The target was a HicB family protein from Neisseriales: MKGLTMLRYAACLAREGGMVTVSFPDHPDVLTYGDSREDALAQGRDALLTQLMICQQERRVFALPSAPSTLDAVDLPMMAALKVFLHNAMVEKGWRKVDLARALGWANSQVERVLDPRYQSRLPLIEEALHALGKDVQAQVVDLAA

The starting design was a 68-residue minibinder: MSPEERLEIAIGIYKIAKAIYHEAKRKGEKDPKLLRFYLLFYTLAARLKFEAKYAYEESERRKRRKKQ

Predicted structure:
């Protein structure tokens, strides 16, 4: 299995007046802006997390990176990336939150937290949830790109 | 405004923004600047809804701790 340590999305930035807009080929329903390149990328990252929460409500797959590389990109926080994979596994299996809660013996609030991309969950809980969905995690540490 | 009222208003705004954007997209809105504006509004409304939801949930947790 290939180790996927983060999800990196190509980002398209454009200067529009006094603002920088950011959009994502892999998530065409997301468009936001910031005061600078760096601010726009930060706003874009937050908008992608919001898009994940929309996909969770609609039980739709959250698109994985597939667009060609660009100079600008957004990396999801590692915890959020794991929750993308957890969510997509639920969609693939046709599971709702109640199914995950039943499989794990968890209260609904614990299921809500483990799926929330902005909540810092304990890694063993995420591993339990992924295992219930037939998934496992392998990790790889790589050199930073220069 | 209470966190519950804030959340209710944010949900209403989000539903309107979502409907406007998706209907414009479905119909093939010809003005690309208008479509971009609807998309910006939809993205913002979604963020505000989830922020209001979080604020409401924090308020409910604090009420429980205060009662203990």
């Amino acid at each position: 299995m290939k180790g996927l340590t983060m999800l990196r999305y190509a980002a398209c930035l454009a200067r529009e007046g006094g603002m920088v807009t950011v959009s994502f080929p892999d998530h065409p329903d997301v468009l936001t802006y910031g005061d600078s390149r760096e601010d726009a990328l930060a706003q874009g990252r937050d908008a992608l997390l919001t898009q994940l929460m929309i996909c969770q409500q609609e039980r739709r797959v959250f698109a994985l990176p597939s667009a060609p590389s660009t100079l600008d990109a957004v990396d999801l926080p590692m915890m959020a990336a794991l929750k993308v994979f957890l969510h997509n596994a639920m969609v693939e299996k046709g599971w709702r939150k109640v199914d995950l809660a039943r499989a794990l013996g968890w209260a609904n609030s614990q299921v809500e937290r483990v799926l929330d991309p902005r909540y810092q969950s304990r890694l063993p809980l995420i591993e339990e949830a992924l295992h219930a969905l037939g998934k496992d995690v392998q990790a790889q540490v790589v050199d930073l790109a220069a | 405004m209470s966190p519950e009222e804030r959340l209710e208003i944010a949900i209403g705004i989000y539903k309107i923004a979502k409907a406007i954007y998706h209907e414009a997209k479905r119909k093939g809105e010809k003005d690309p600047k208008l479509l971009r504006f609807y998309l910006l509004f939809y993205t913002l409304a979604a963020r505000l809804k989830f922020e209001a939801k979080y604020a409401y949930e924090e308020s409910e947790r604090r009420k429980r701790r205060k009662k203990q």

The site combined a loop around target Asp29 and Leu31, strands carrying Glu16, Thr21 and Thr32, and a helical face running from Gln43 to Glu58. The binder's second helix made most of the contacts, while its first helix reached target Asp29 and Glu58. All structures and outcomes here were computed rather than measured.

## Design 1: L39T

Binder Leu39, on helix 2, rested against target Asp29 and Leu31. Changing it to threonine put the design far behind in the prediction, with no reliable binding pose. Threonine is shorter, more polar and less suited to a helix, so it may have supported the loop contact poorly, at least in this starting sequence.

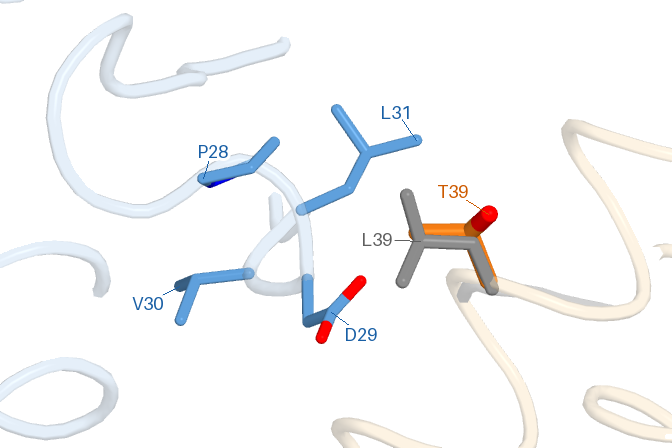
L39T is shown with the old side chain in gray, the new one in orange, and target Pro28, Asp29, Val30 and Leu31 in blue. The close-ups each come from a single predicted structure, whose polar contacts are dashed; the text follows the consensus of the predictions, so the two can differ.

## Design 2: H22F

Binder His22, on helix 1, only grazed target Asp29. With phenylalanine there, the design came out ahead in the prediction and became the best design so far. Phe22 lay more fully against Asp29, suggesting that the larger ring covered this loop better. H22F was carried forward.

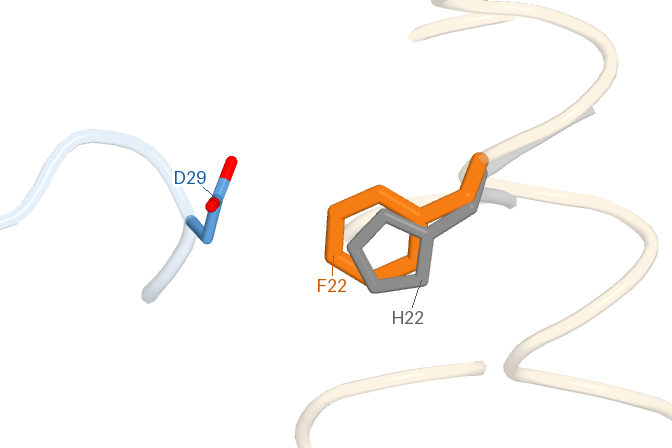
H22F is shown with target Asp29.

## Design 3: Y21S

Serine replaced binder Tyr21, a helix 1 residue that leaned on target Asp29 and hydrogen-bonded to it. The result was expected to be a much weaker binder, and it could not be placed with confidence. Serine kept a hydroxyl group, but probably lacked the reach and surface to do either of tyrosine's jobs.

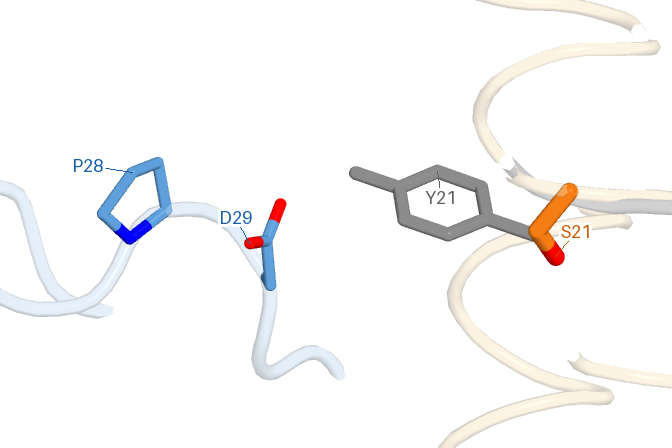
Y21S is shown with target Pro28 and Asp29.

## Design 4: I9A and L44Q

Binder Ile9 on helix 1 became alanine, and Leu44 on helix 2 became glutamine. Neither original residue had touched the target consistently. The prediction put this pair ahead, and both mutations joined H22F in the best design so far.

Gln44 formed a hydrogen bond to target Thr32, while binder Arg47 lost its salt bridge to target Asp46. An amide suits a polar strand residue in a way leucine cannot, which may explain the gain, although neither mutation was tested alone.

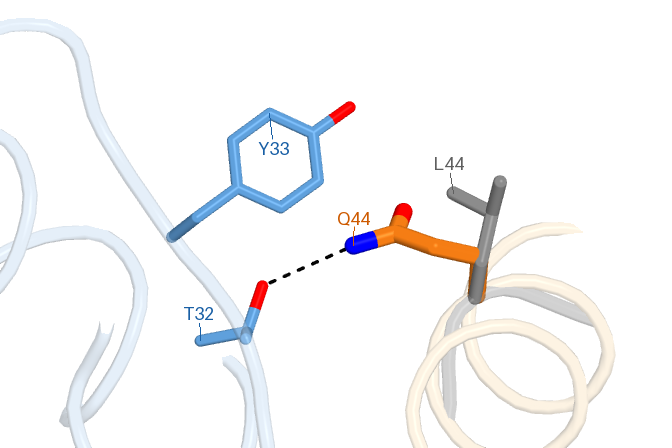
L44Q is shown with target Thr32 and Tyr33.

## Design 5: R61A

Binder Arg61, late in helix 2, had no lasting contact with the target. Trimming it to alanine left predicted binding about the same. Ala61 also stayed off the interface, and the mutation was not kept.

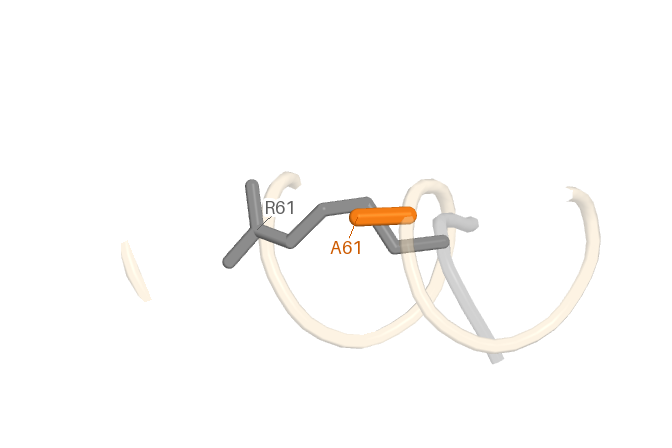
R61A is shown with no target residue close enough to draw.

## Design 6: S2T

Threonine replaced Ser2, which sat off the interface in the binder's N-terminal loop. The design came out level in the prediction and was set aside. Thr2 found no steady partner either, so its extra methyl group presumably had little to act on.

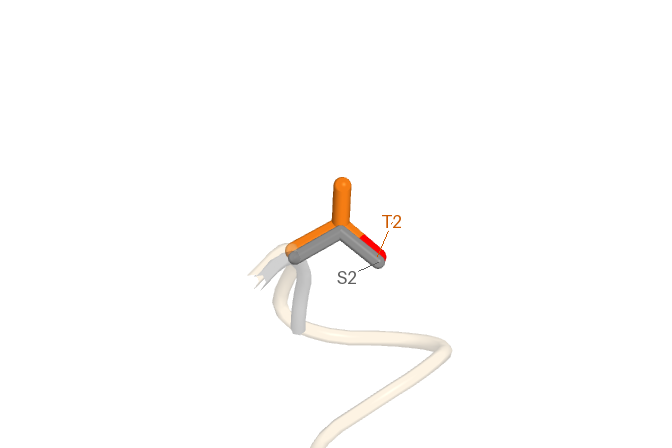
S2T is shown with no target residue in drawing range.

## Design 7: L39T and A52L

In the best design so far, binder Leu39 touched target Asp29, Val30 and Leu31, while Ala52, further along helix 2, had no regular partner. With threonine and leucine in their respective places, the design was expected to bind about as well as before, and it was not adopted.

Thr39 still met Asp29 and Leu31, and Leu52 stayed off the target. Binder Thr43 gained a hydrogen bond to the target Asp29 backbone, and binder Arg47 gained one to target Thr32 along with packing against Asp46. These contacts may have offset the smaller side chain. The background had also changed since design 1, so the tolerance could not be credited to A52L alone.

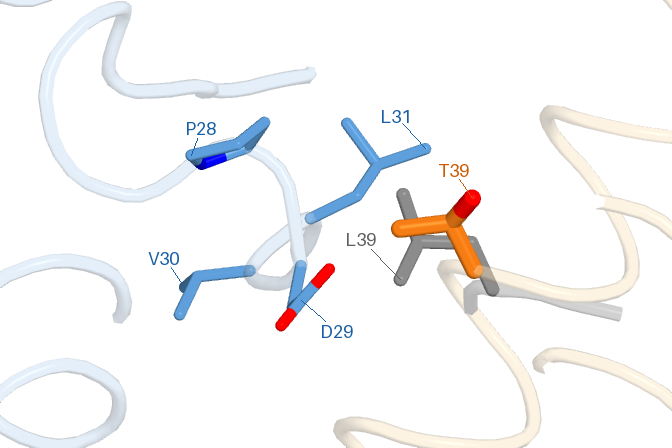
L39T is shown with target Pro28, Asp29, Val30 and Leu31.

## Design 8: L39T and Y54F

The same change to the loop-contacting Leu39 was paired with removal of the hydroxyl from binder Tyr54. By this stage, that helix 2 tyrosine lay against target Met53 and Asp116 and hydrogen-bonded to the latter. The design fell far behind in the prediction.

The binder shifted on the target, leaving neither Thr39 nor Phe54 with a stable contact. Weakening two separate anchors may have been too much, though their individual effects were unresolved.

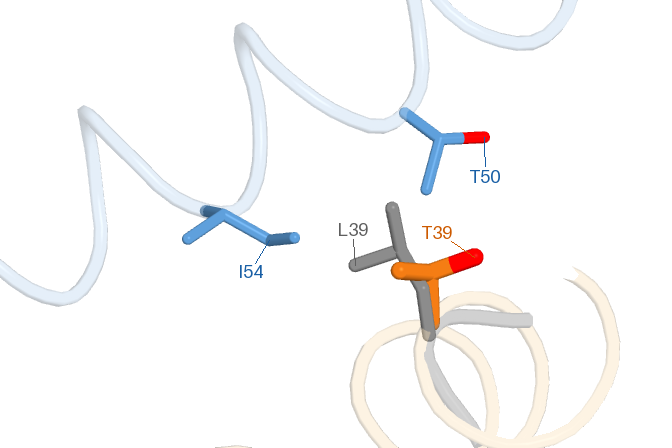
L39T is shown with target Thr50 and Ile54.

## Design 9: G12I and R36T

Isoleucine replaced binder Gly12, off the interface on helix 1, and threonine replaced Arg36 on helix 2. The arginine had made a salt bridge to target Glu16, hydrogen-bonded to Thr21 and rested on Leu31. A much weaker binder was predicted, with no dependable pose.

Threonine probably could not reach those strand residues, but the added bulk at position 12 might equally have disturbed the binder's fold.

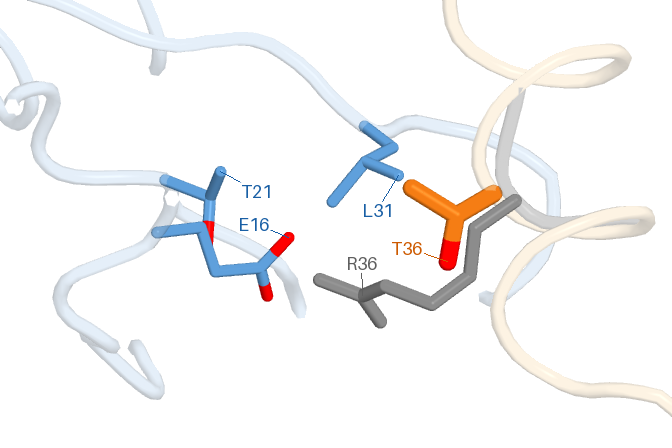
R36T is shown with target Glu16, Thr21 and Leu31.

## Design 10: Y21P and L39P

Prolines replaced binder Tyr21 and Leu39, which together held the target loop from Asp29 to Leu31. This design came out far behind in the prediction and had no convincing placement. Proline lacks the backbone NH that a helix uses for hydrogen bonding, so the mutations probably distorted both helices as well as removing contacts.

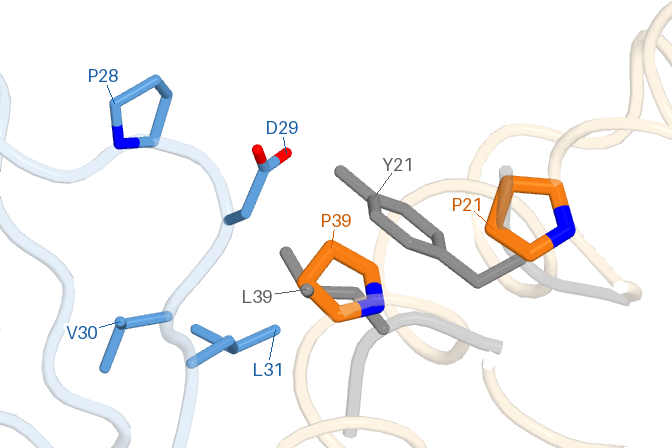
L39P and Y21P are shown with target Pro28, Asp29, Val30 and Leu31.

## Design 11: R36T and R47M

Binder Arg36, the partner of target Glu16, Thr21 and Leu31, became threonine. Binder Arg47, also on helix 2 and hydrogen-bonded to target Gln43, became methionine. Predicted binding was essentially unchanged, and both arginines were retained.

Thr36 only brushed Leu31, but Met47 settled against target Asp46, Ala47 and Thr50. Packing by this flexible, nonpolar side chain may have made up for the lost polar contacts. The Arg36 salt bridge was dispensable in this combination.

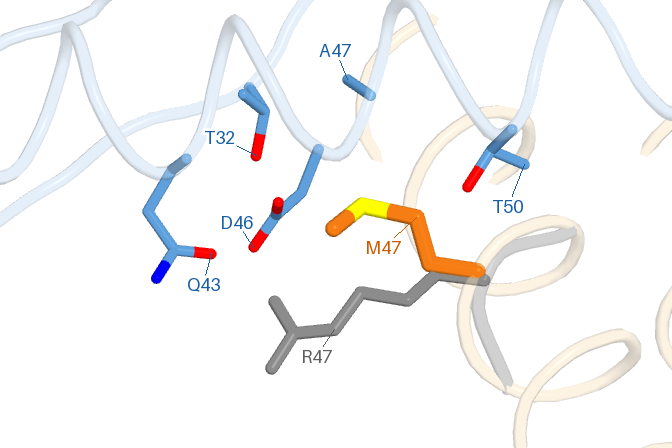
R47M is shown with target Thr32, Gln43, Asp46, Ala47 and Thr50.

## Design 12: Y14M and Y42T

Binder Tyr14 on helix 1 lightly touched target Ile54 and Glu58, and binder Tyr42 on helix 2 skimmed target Asp29 and Ile54. With methionine and threonine in their places, the design was expected to be a far weaker binder.

No trustworthy pose emerged, and such faint contacts did not explain so large a loss. One or both rings may have braced the binder's own helices.

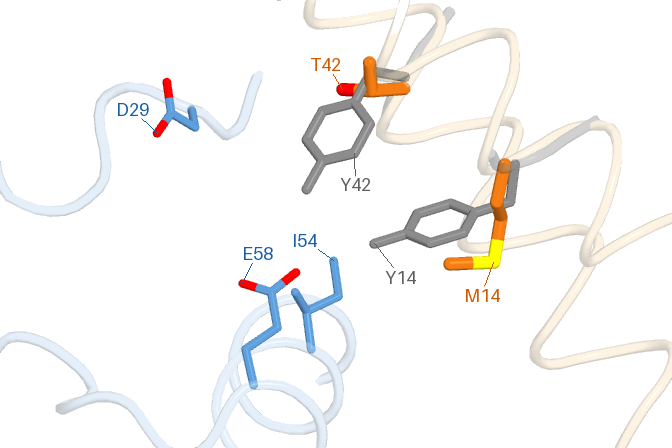
Y14M and Y42T are shown with target Asp29, Ile54 and Glu58.

## Design 13: R36W and Y42M

Tryptophan took the place of binder Arg36 beside target Glu16, Thr21 and Leu31, while methionine replaced binder Tyr42 at the fringe of target Asp29 and Ile54. The prediction placed this design far behind and left its pose uncertain. A rigid, uncharged ring may have fitted poorly where arginine had reached, or the loss of Tyr42 may have been responsible.

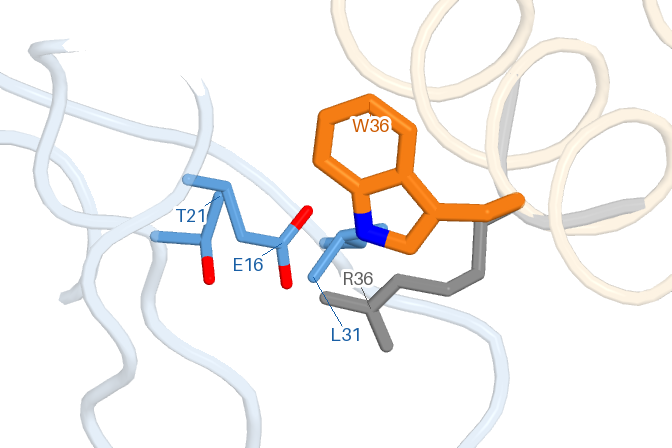
R36W is shown with target Glu16, Thr21 and Leu31.

## Design 14: F22N and F50L

Binder Phe22, which covered target Asp29, became asparagine. Binder Phe50, on helix 2 and nestled among target Thr50, Met53, Ile54 and Gln57, became leucine. Expected binding dropped sharply, and no clear docking arrangement remained. The smaller side chains probably covered the target's loop and helix less well, though the cost could not be divided between them.

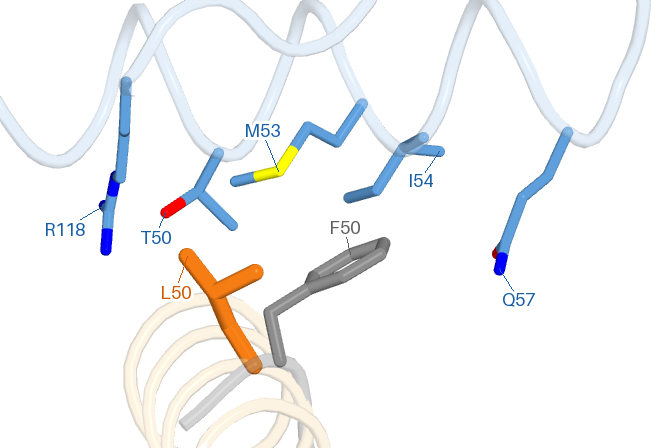
F50L is shown with target Thr50, Met53, Ile54, Gln57 and Arg118.

## Design 15: F22E and L40V

Glutamate replaced binder Phe22 next to target Asp29. Valine replaced binder Leu40, which lay across target Leu31, Thr32 and Tyr33 from helix 2. The pair finished far behind in the prediction.

The binder moved, and neither new residue kept hold of the target. Glutamate may have been repelled by Asp29, and the shorter, beta-branched valine may have lost leucine's reach.

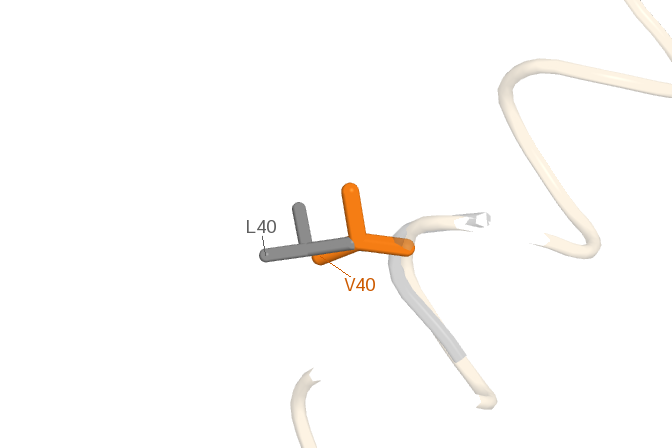
L40V is shown with no target residue near enough to draw.

## Design 16: Y14F and Q44P

Binder Tyr14, in glancing contact with target Ile54 and Glu58, became phenylalanine, and binder Gln44, the partner of target Thr32, became proline. This was predicted to be a much weaker binder, without a well-defined pose. Proline in the middle of helix 2 seemed the likelier cause, but a role for the missing tyrosine hydroxyl could not be excluded.

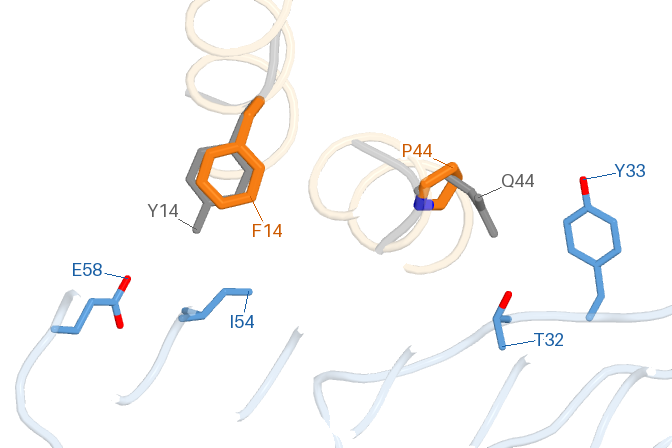
Y14F and Q44P are shown with target Thr32, Tyr33, Ile54 and Glu58.

## Design 17: E58Q

The binder's own Glu58, on helix 2, had no persistent target contact. Changing it to glutamine made no appreciable difference to the prediction, and the mutation was not kept. Gln58 also stayed clear of the target, suggesting that this charge mattered little.

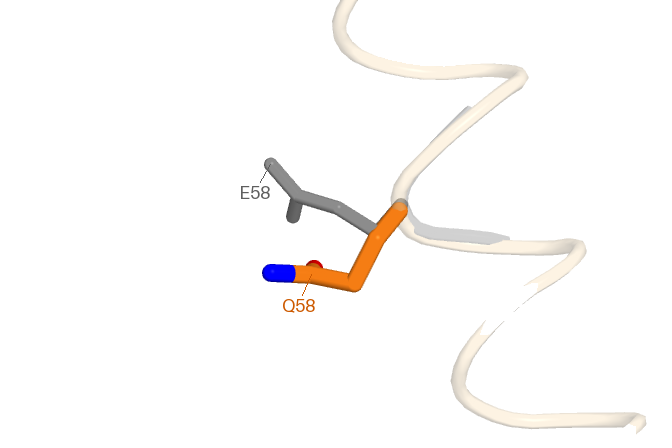
E58Q is shown with no target residue close enough to include.

## What the predictions favored

The best design overall was design 4, which carried I9A, H22F and L44Q and came out ahead of the start with a confidently predicted interface: MSPEERLEAAIGIYKIAKAIYFEAKRKGEKDPKLLRFYLLFYTQAARLKFEAKYAYEESERRKRRKKQ

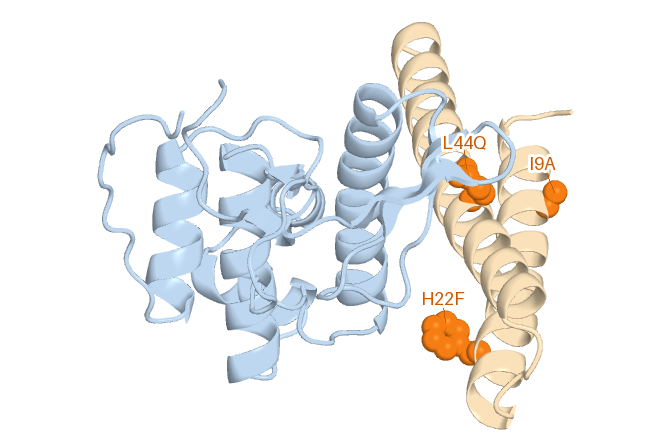
The final complex is shown with the target in pale blue, the binder in pale orange, and the I9A, H22F and L44Q side chains as orange spheres.

Around target Asp29, the predictions favored aromatic rings at binder positions 21 and 22, with Tyr21 adding a hydrogen bond and Lys25 a salt bridge. Binder leucines at 39 and 40 covered the target from Asp29 to Tyr33. Polar side chains completed that patch, with binder Thr43 bonding to the target Leu31 backbone and binder Gln44 to target Thr32.

On the target helix, binder Phe50 and Tyr54 supplied broad aromatic surfaces, and the tyrosine also bonded to target Asp116. Binder Lys18 and Lys49 paired with target Glu58 and Gln57, although neither lysine was varied. Binder Arg36 and Arg47 offered long polar contacts, but could be exchanged together for threonine and methionine with little predicted change.

The predictions argued against shrinking binder Tyr21 and, in most settings, against threonine at 39. Paired mutations also cast suspicion on prolines within the helices, an acidic residue facing target Asp29, and the loss of rings at binder positions 14, 22, 42 and 50. The mutations at binder positions 2, 58 and 61, all off the interface, brought no predicted benefit.